The target is the soluble scavenger receptor cysteine-rich domain-containing protein SSC5D.

Target sequence: MGHNLFLFVCVGALRLVGGQHHCEGRVEMFSGSEWGTVCDDAWDLPDAQVVCRQLGCGEATAAREEAFFGPGTGTILLDNLKCTGAEASLQDCSHISWEVHNCDHSEDAGVTCSLS

Starting binder: GADEILEMLLRIIRYHTERKDAIRLKMGSAEDARAYAYHKRQIKKYVDIYFDFKAEVDAARAAQ

Co-folded model of the target and the binder:
Amino acid sequence: MGHNLFLFVCVGALRLVGGQHHCEGRVEMFSGSEWGTVCDDAWDLPDAQVVCRQLGCGEATAAREEAFFGPGTGTILLDNLKCTGAEASLQDCSHISWEVHNCDHSEDAGVTCSLS
Amino acid sequence: GADEILEMLLRIIRYHTERKDAIRLKMGSAEDARAYAYHKRQIKKYVDIYFDFKAEVDAARAAQ
Repeated sequence: MGHNLFLFVCVGALRLVGGQHHCEGRVEMFSGSEWGTVCDDAWDLPDAQVVCRQLGCGEATAAREEAFFGPGTGTILLDNLKCTGAEASLQDCSHISWEVHNCDHSEDAGVTCSLS
Repeated sequence: GADEILEMLLRIIRYHTERKDAIRLKMGSAEDARAYAYHKRQIKKYVDIYFDFKAEVDAARAAQ
């Protein structure tokens, strides 16, 4: 019961980076081995809503594009997401995967959530 | 049929994605910026169309 100091990060876990508050920032998701980013192609408010709810950050107020919270590094994990807004986690949303994509970290998606 | 339409929509999305990426790599003018924005709008439009149509097809097939 809490004796293991090692914190597990599960596949599909989210974090928000680069904001002024823990409920805003660039969206990063854990792939199982590294944190990666989400391309802003087709990024919209229902997608942001899933992020905000998954993190317990209330309602989404903005879906940010073009690295609004700064560019990330590493792998760009997701592109062309289509969330209804009701999904439990971002990785449960529908998406179109390309075998190869040329998204750039200048296109990193972010969110602004209402503080809950 | 429905699968052929879905494949056509995916090709349209891929086309605009490739055009957007090519412009971004060489963007140097207001004309490039407008073309980039145009292709980004088309991607969003056709991703929405694709998933709306797919949902209808999936629902119809589930009712069979």

All structures and outcomes here come from a prediction model and its rating of the interface, with no confirmation by experiment.

The first step, p.Ile13Thr in the binder's first helix, is predicted to be helpful. Threonine rests against target Trp98 as isoleucine did, and binder Thr17 now reaches target Asn102, perhaps because the smaller side chain lets the helix settle. This design becomes the reference, the best so far, on which new replacements are made and judged.

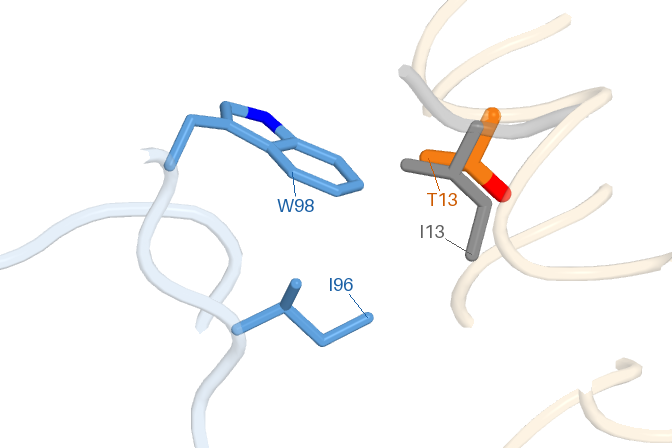
The p.Ile13Thr site, with the old side chain gray, the new one orange, and target Ile96 and Trp98 blue. Throughout, dashed lines are the polar contacts of just the one model drawn; the discussion ignores those that don't recur across predictions.

With p.Val47Asn in the second helix, computed binding goes down. Asparagine keeps valine's contacts with target Ala42 and Asn80 and adds a hydrogen bond to the backbone of Leu81. However, binder Thr17 and Lys20 lose their packing against target Asn102 and Asp41, respectively, which may outweigh the new bond.

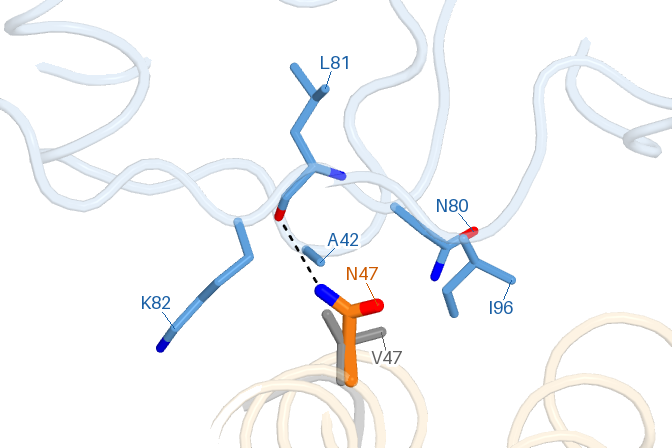
The p.Val47Asn site beside target Ala42, Asn80 and Leu81.

Next, p.Lys40Met is predicted to destabilize the complex severely. This second-helix lysine forms salt bridges with target Asp40, Asp41 and Glu107, and with methionine the model cannot place the binder reliably. Methionine is long but neutral, which suggests that charge matters here.

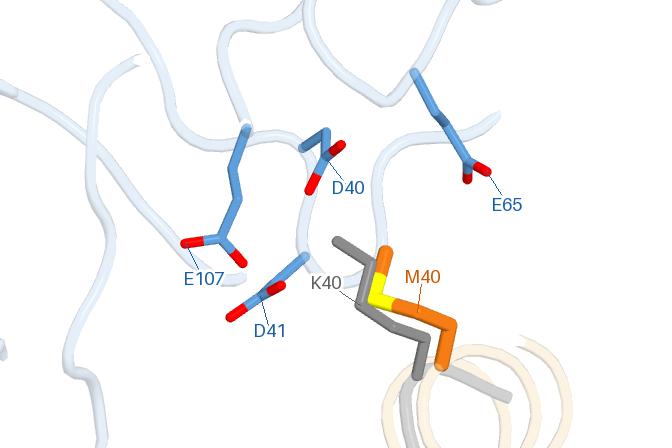
A view of p.Lys40Met with target Asp40, Asp41 and Glu107.

The replacement p.Asp48Gly is inferior by the score. Aspartate sits near the like-charged target Asp44 but pairs with target Lys82, which glycine only grazes. Binder Lys44 gains bonds to target Glu65 and the Trp43 backbone, apparently too little to offset the lost salt bridge or glycine's tendency to loosen helices.

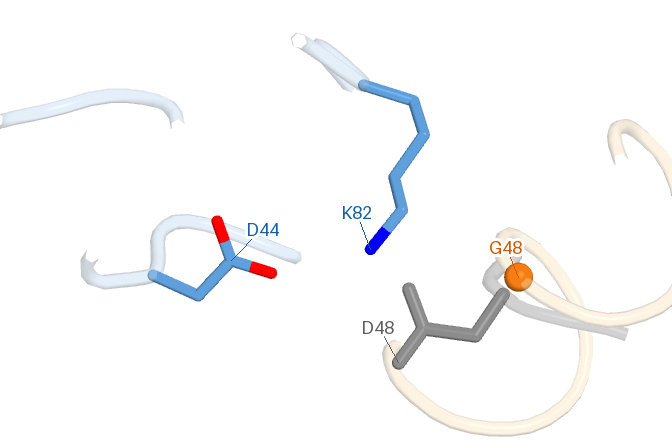
Target Asp44 and Lys82 around p.Asp48Gly.

In the same helix, p.Ile43Val is expected to reduce affinity. Isoleucine lies against target Asp41, whereas valine, one carbon smaller, hardly reaches Asp41 or Asn80. The extra reach seems useful.

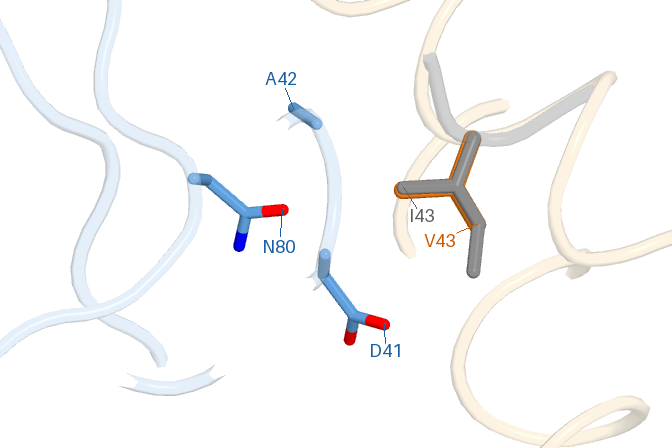
A close-up of p.Ile43Val with target Asp41, Ala42 and Asn80.

Back in the first helix, p.Arg14Val is predicted to be very harmful. Arginine leans on target Trp98, and the valine design has no dependable binding arrangement. A long side chain may cover the flat indole ring better than a short, branched one.

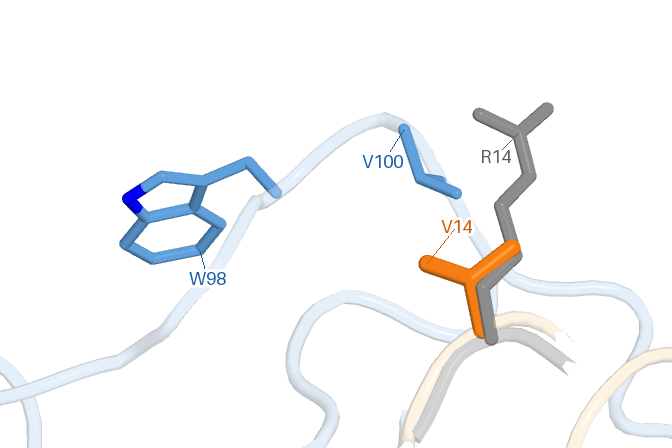
The p.Arg14Val site near target Trp98 and Val100.

After p.Lys40His, computed binding falls steeply. Where lysine bridged target Asp40, Asp41 and Glu107, histidine leaves the binder's placement uncertain. Being shorter and mostly uncharged at neutral pH, it is probably a poor partner for this acidic cluster.

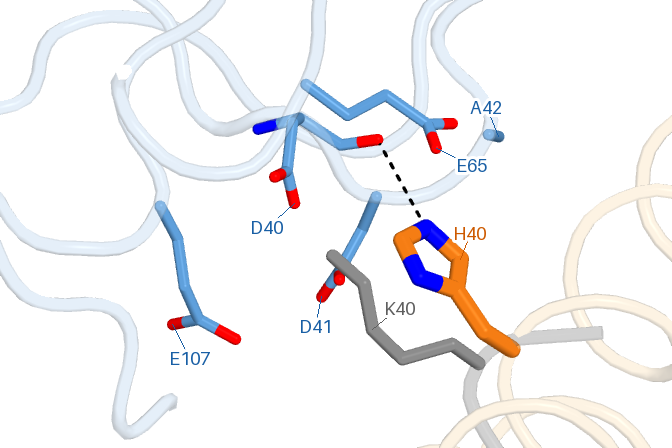
Target Asp40, Asp41 and Glu107 around p.Lys40His.

The p.Lys20Asn step is predicted to be harmful. From the first helix, lysine packs against target Asp41 and Glu107, forms salt bridges with both, and donates a hydrogen bond to the Asn102 backbone. Asparagine merely brushes Glu107, presumably for want of length and charge.

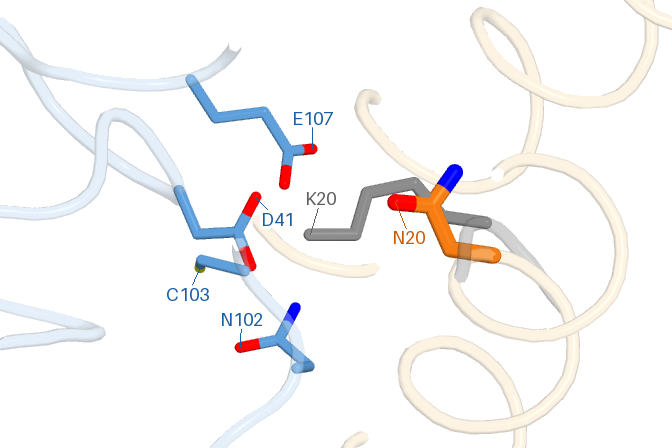
A view of p.Lys20Asn with target Asp41, Asn102 and Glu107.

At the same position, p.Lys20Tyr is far inferior by the score. No convincing complex emerges, so tyrosine's contacts cannot be read. Bulk appears to be no substitute for lysine's charge pairing with target Asp41 and Glu107.

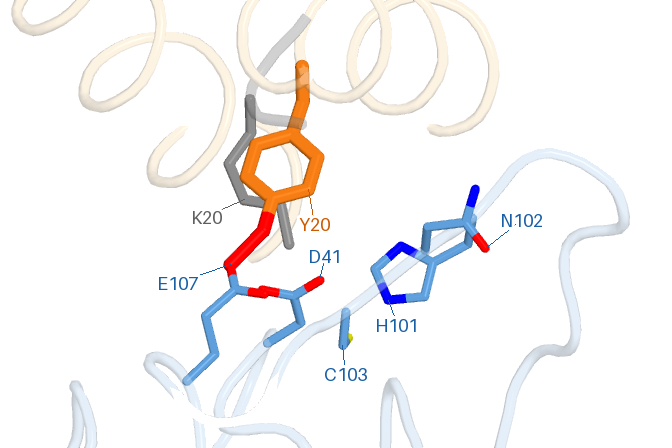
The p.Lys20Tyr site beside target Asp41, Asn102 and Glu107.

The replacement p.Val47Met is expected to reduce affinity sharply. Valine fits against target Ala42 and Asn80, but with methionine the model finds no trustworthy fit. Together with the asparagine result, this suggests a site suited to something both compact and nonpolar.

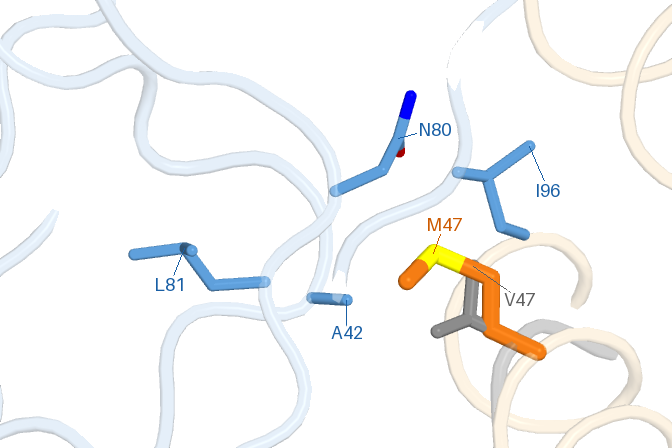
A close-up of p.Val47Met with target Ala42, Asn80 and Leu81.

A turn further along the second helix, p.Phe51Tyr is predicted to destabilize the complex greatly. Phenylalanine nestles among target Lys82, Ser94, His95 and Ile96. Tyrosine adds just a hydroxyl, yet the docking becomes unreliable, possibly because that group lacks room or a bonding partner.

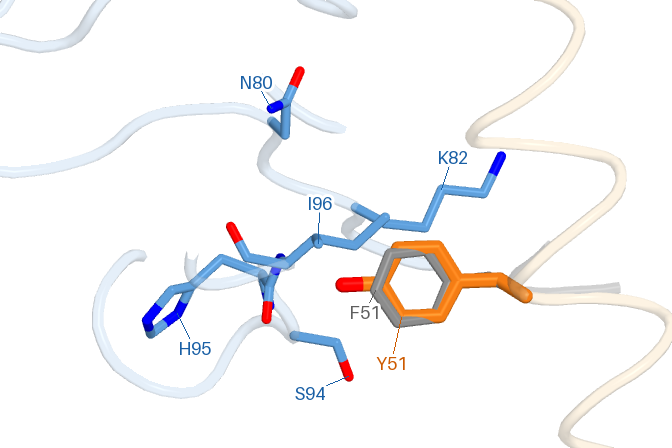
Target Lys82, Ser94, His95 and Ile96 around p.Phe51Tyr.

With p.Asp21Tyr in the first helix, computed binding goes up. Aspartate touched target Asn102 but lay near the negative Glu107, while tyrosine spans Asn102 and Cys103 without that likely repulsion. Binder Arg24 also trades target Asp104 for a salt bridge to Glu66 and hydrogen bonds to Ser106, although binder Lys20 loses its packing against target Asp41. The reference now carries Thr13 and Tyr21.

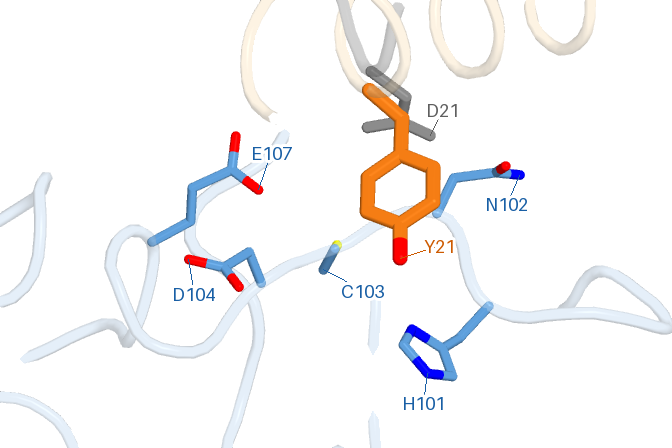
The p.Asp21Tyr site with target Asn102, Cys103 and Glu107.

Against this reference, p.Phe51Leu is inferior by the score. Leucine still meets target Lys82, Ser94, His95 and Ile96, and binder Val47 and Asp52 gain contacts with target Ile96 and Lys82, respectively. The contacts do not explain the decline, though a flat ring may fill the site better.

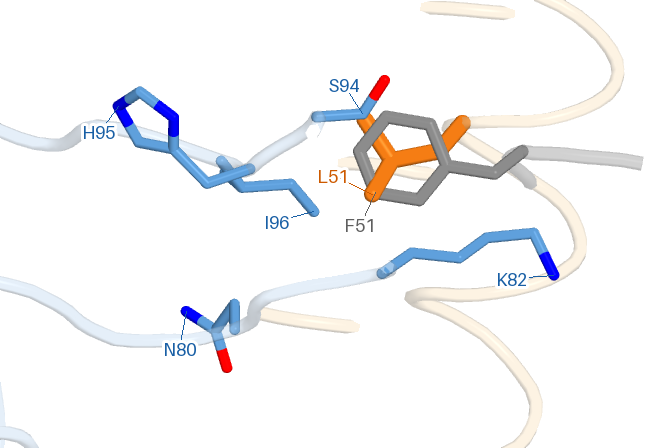
A view of p.Phe51Leu with target Lys82, Ser94, His95 and Ile96.

The first-helix replacement p.Thr17Ser is expected to enhance affinity. Threonine rested against target Trp98 and Asn102; serine hydrogen-bonds to both and stays packed against Asn102. Dropping the methyl group plausibly frees the hydroxyl to face these partners. Ser17 joins Thr13 and Tyr21 in the reference.

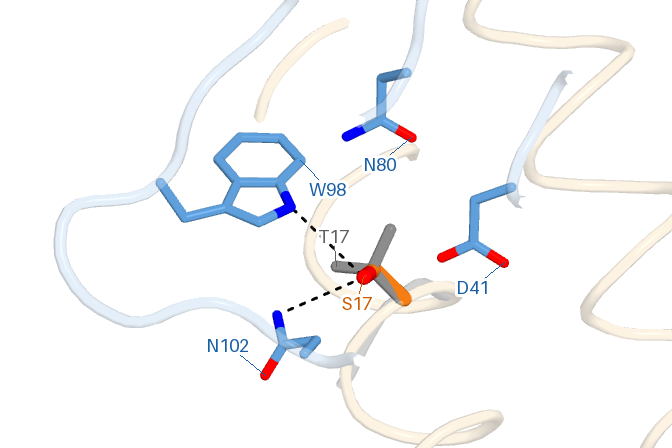
Target Trp98 and Asn102 around p.Thr17Ser.

Tried on the updated reference, p.Arg14Val sends computed binding far down. This time valine does touch target Trp98, as arginine did. Binder Ser17 gains packing on that ring, while binder Tyr36 loses its hydrogen bond to target Glu66. These modest shifts do not readily account for so large a drop.

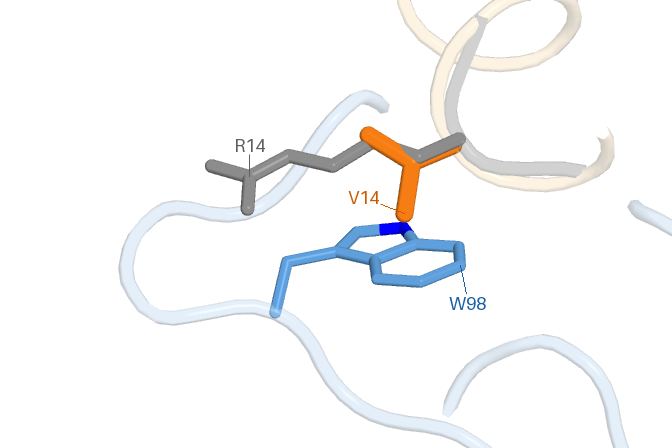
A close-up of p.Arg14Val beside target Trp98.

In the second helix, p.Lys44Asp is predicted to destabilize the complex. Lysine lies along target Ala42 and Asp44 and forms a salt bridge with the latter. The binder's new aspartate only skims Ala42, and its reversed charge is probably unwelcome near the target's acids.

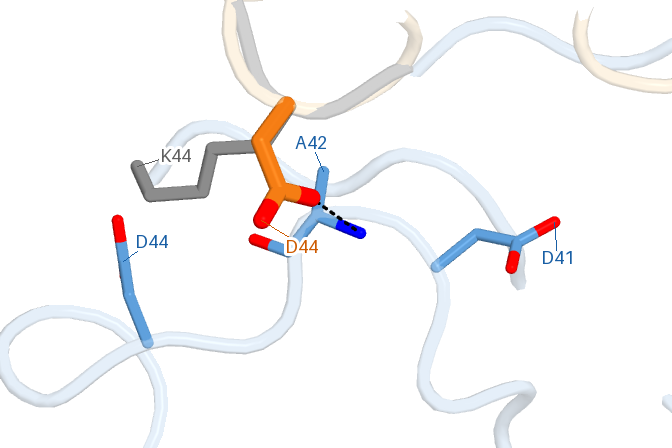
The p.Lys44Asp site with target Asp41, Ala42 and Asp44.

The p.Phe51Ser step is predicted to be highly harmful. Serine retains contact with target Lys82 but gives up Ser94, His95 and Ile96. A small polar group likely leaves bare the surface that the ring covered.

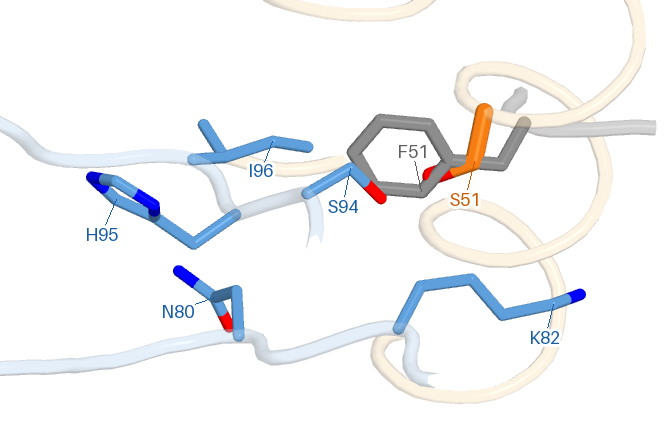
Target Lys82, Ser94, His95 and Ile96 around p.Phe51Ser.

Next, p.Lys20Thr is expected to reduce affinity greatly. Threonine makes no lasting target contact, so the salt bridges to Asp41 and Glu107 and the bond to the Asn102 backbone vanish. Binder Ser17, Tyr21 and Arg24 lose interactions too, suggesting that lysine steadies this stretch of helix on the target.

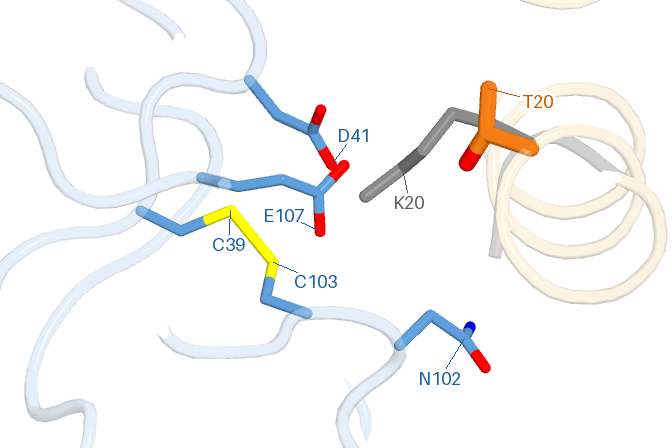
A view of p.Lys20Thr with target Asp41, Asn102 and Glu107.

With p.Lys40Asn, the design is much inferior by the score. A hydrogen bond to target Glu65 replaces the salt bridges to Asp40 and Asp41. New contacts form elsewhere, but binder Ser17 and Lys20 lose their hydrogen bonds to target Trp98 and Asn102, respectively. Again, a neutral residue seems unable to do lysine's job.

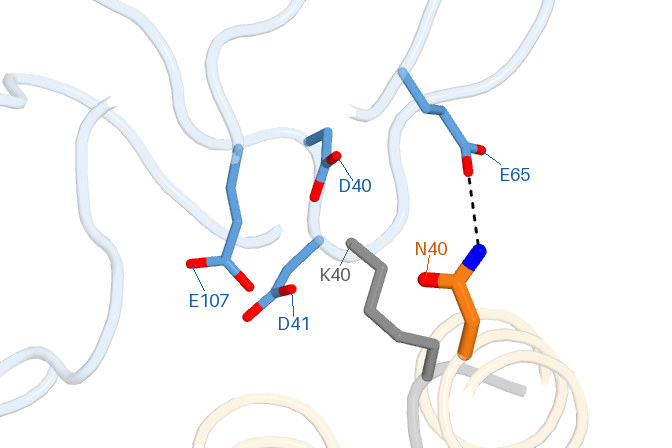
The p.Lys40Asn site beside target Asp40, Asp41 and Glu65.

The best design overall is p.Ile13Thr + p.Thr17Ser + p.Asp21Tyr. Its computed binding is far better than that of the start, and its interface is predicted with confidence.

Final binder: GADEILEMLLRITRYHSERKYAIRLKMGSAEDARAYAYHKRQIKKYVDIYFDFKAEVDAARAAQ

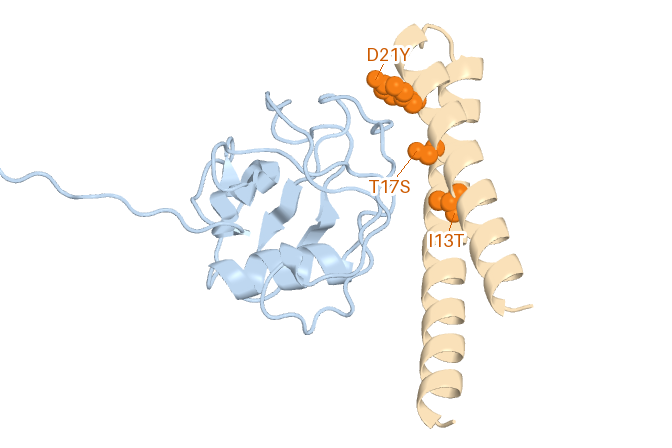
The final complex, with the target pale blue, the binder pale orange and the side chains changed from the start as orange spheres.

On these SSC5D loops, the predictions favor a binder that brings long, positive side chains to the acidic residues. Binder Lys20 pairs with target Asp41 and Glu107, and binder Lys40 with target Asp40 and Asp41; every neutral substitute tried at either position lowers computed binding. Binder Lys44 adds a bridge to target Asp44, and binder Arg24 one to target Glu66. An acid has a place at binder position 48, facing target Lys82, but tyrosine is preferred at position 21, near target Glu107.

Elsewhere the predictions favor closely matched shapes. In the binder, that means phenylalanine at 51 against the target's Ser94 to Ile96 stretch, compact valine at 47 and isoleucine at 43. Around target Trp98, it means arginine at binder position 14 and small hydroxyl-bearing residues at 13 and 17. The changes to avoid are removing or reversing those lysine charges, shortening the side chains at 14, 43 or 48, putting a longer or polar residue at 47, and shrinking Phe51 or adding a hydroxyl to it.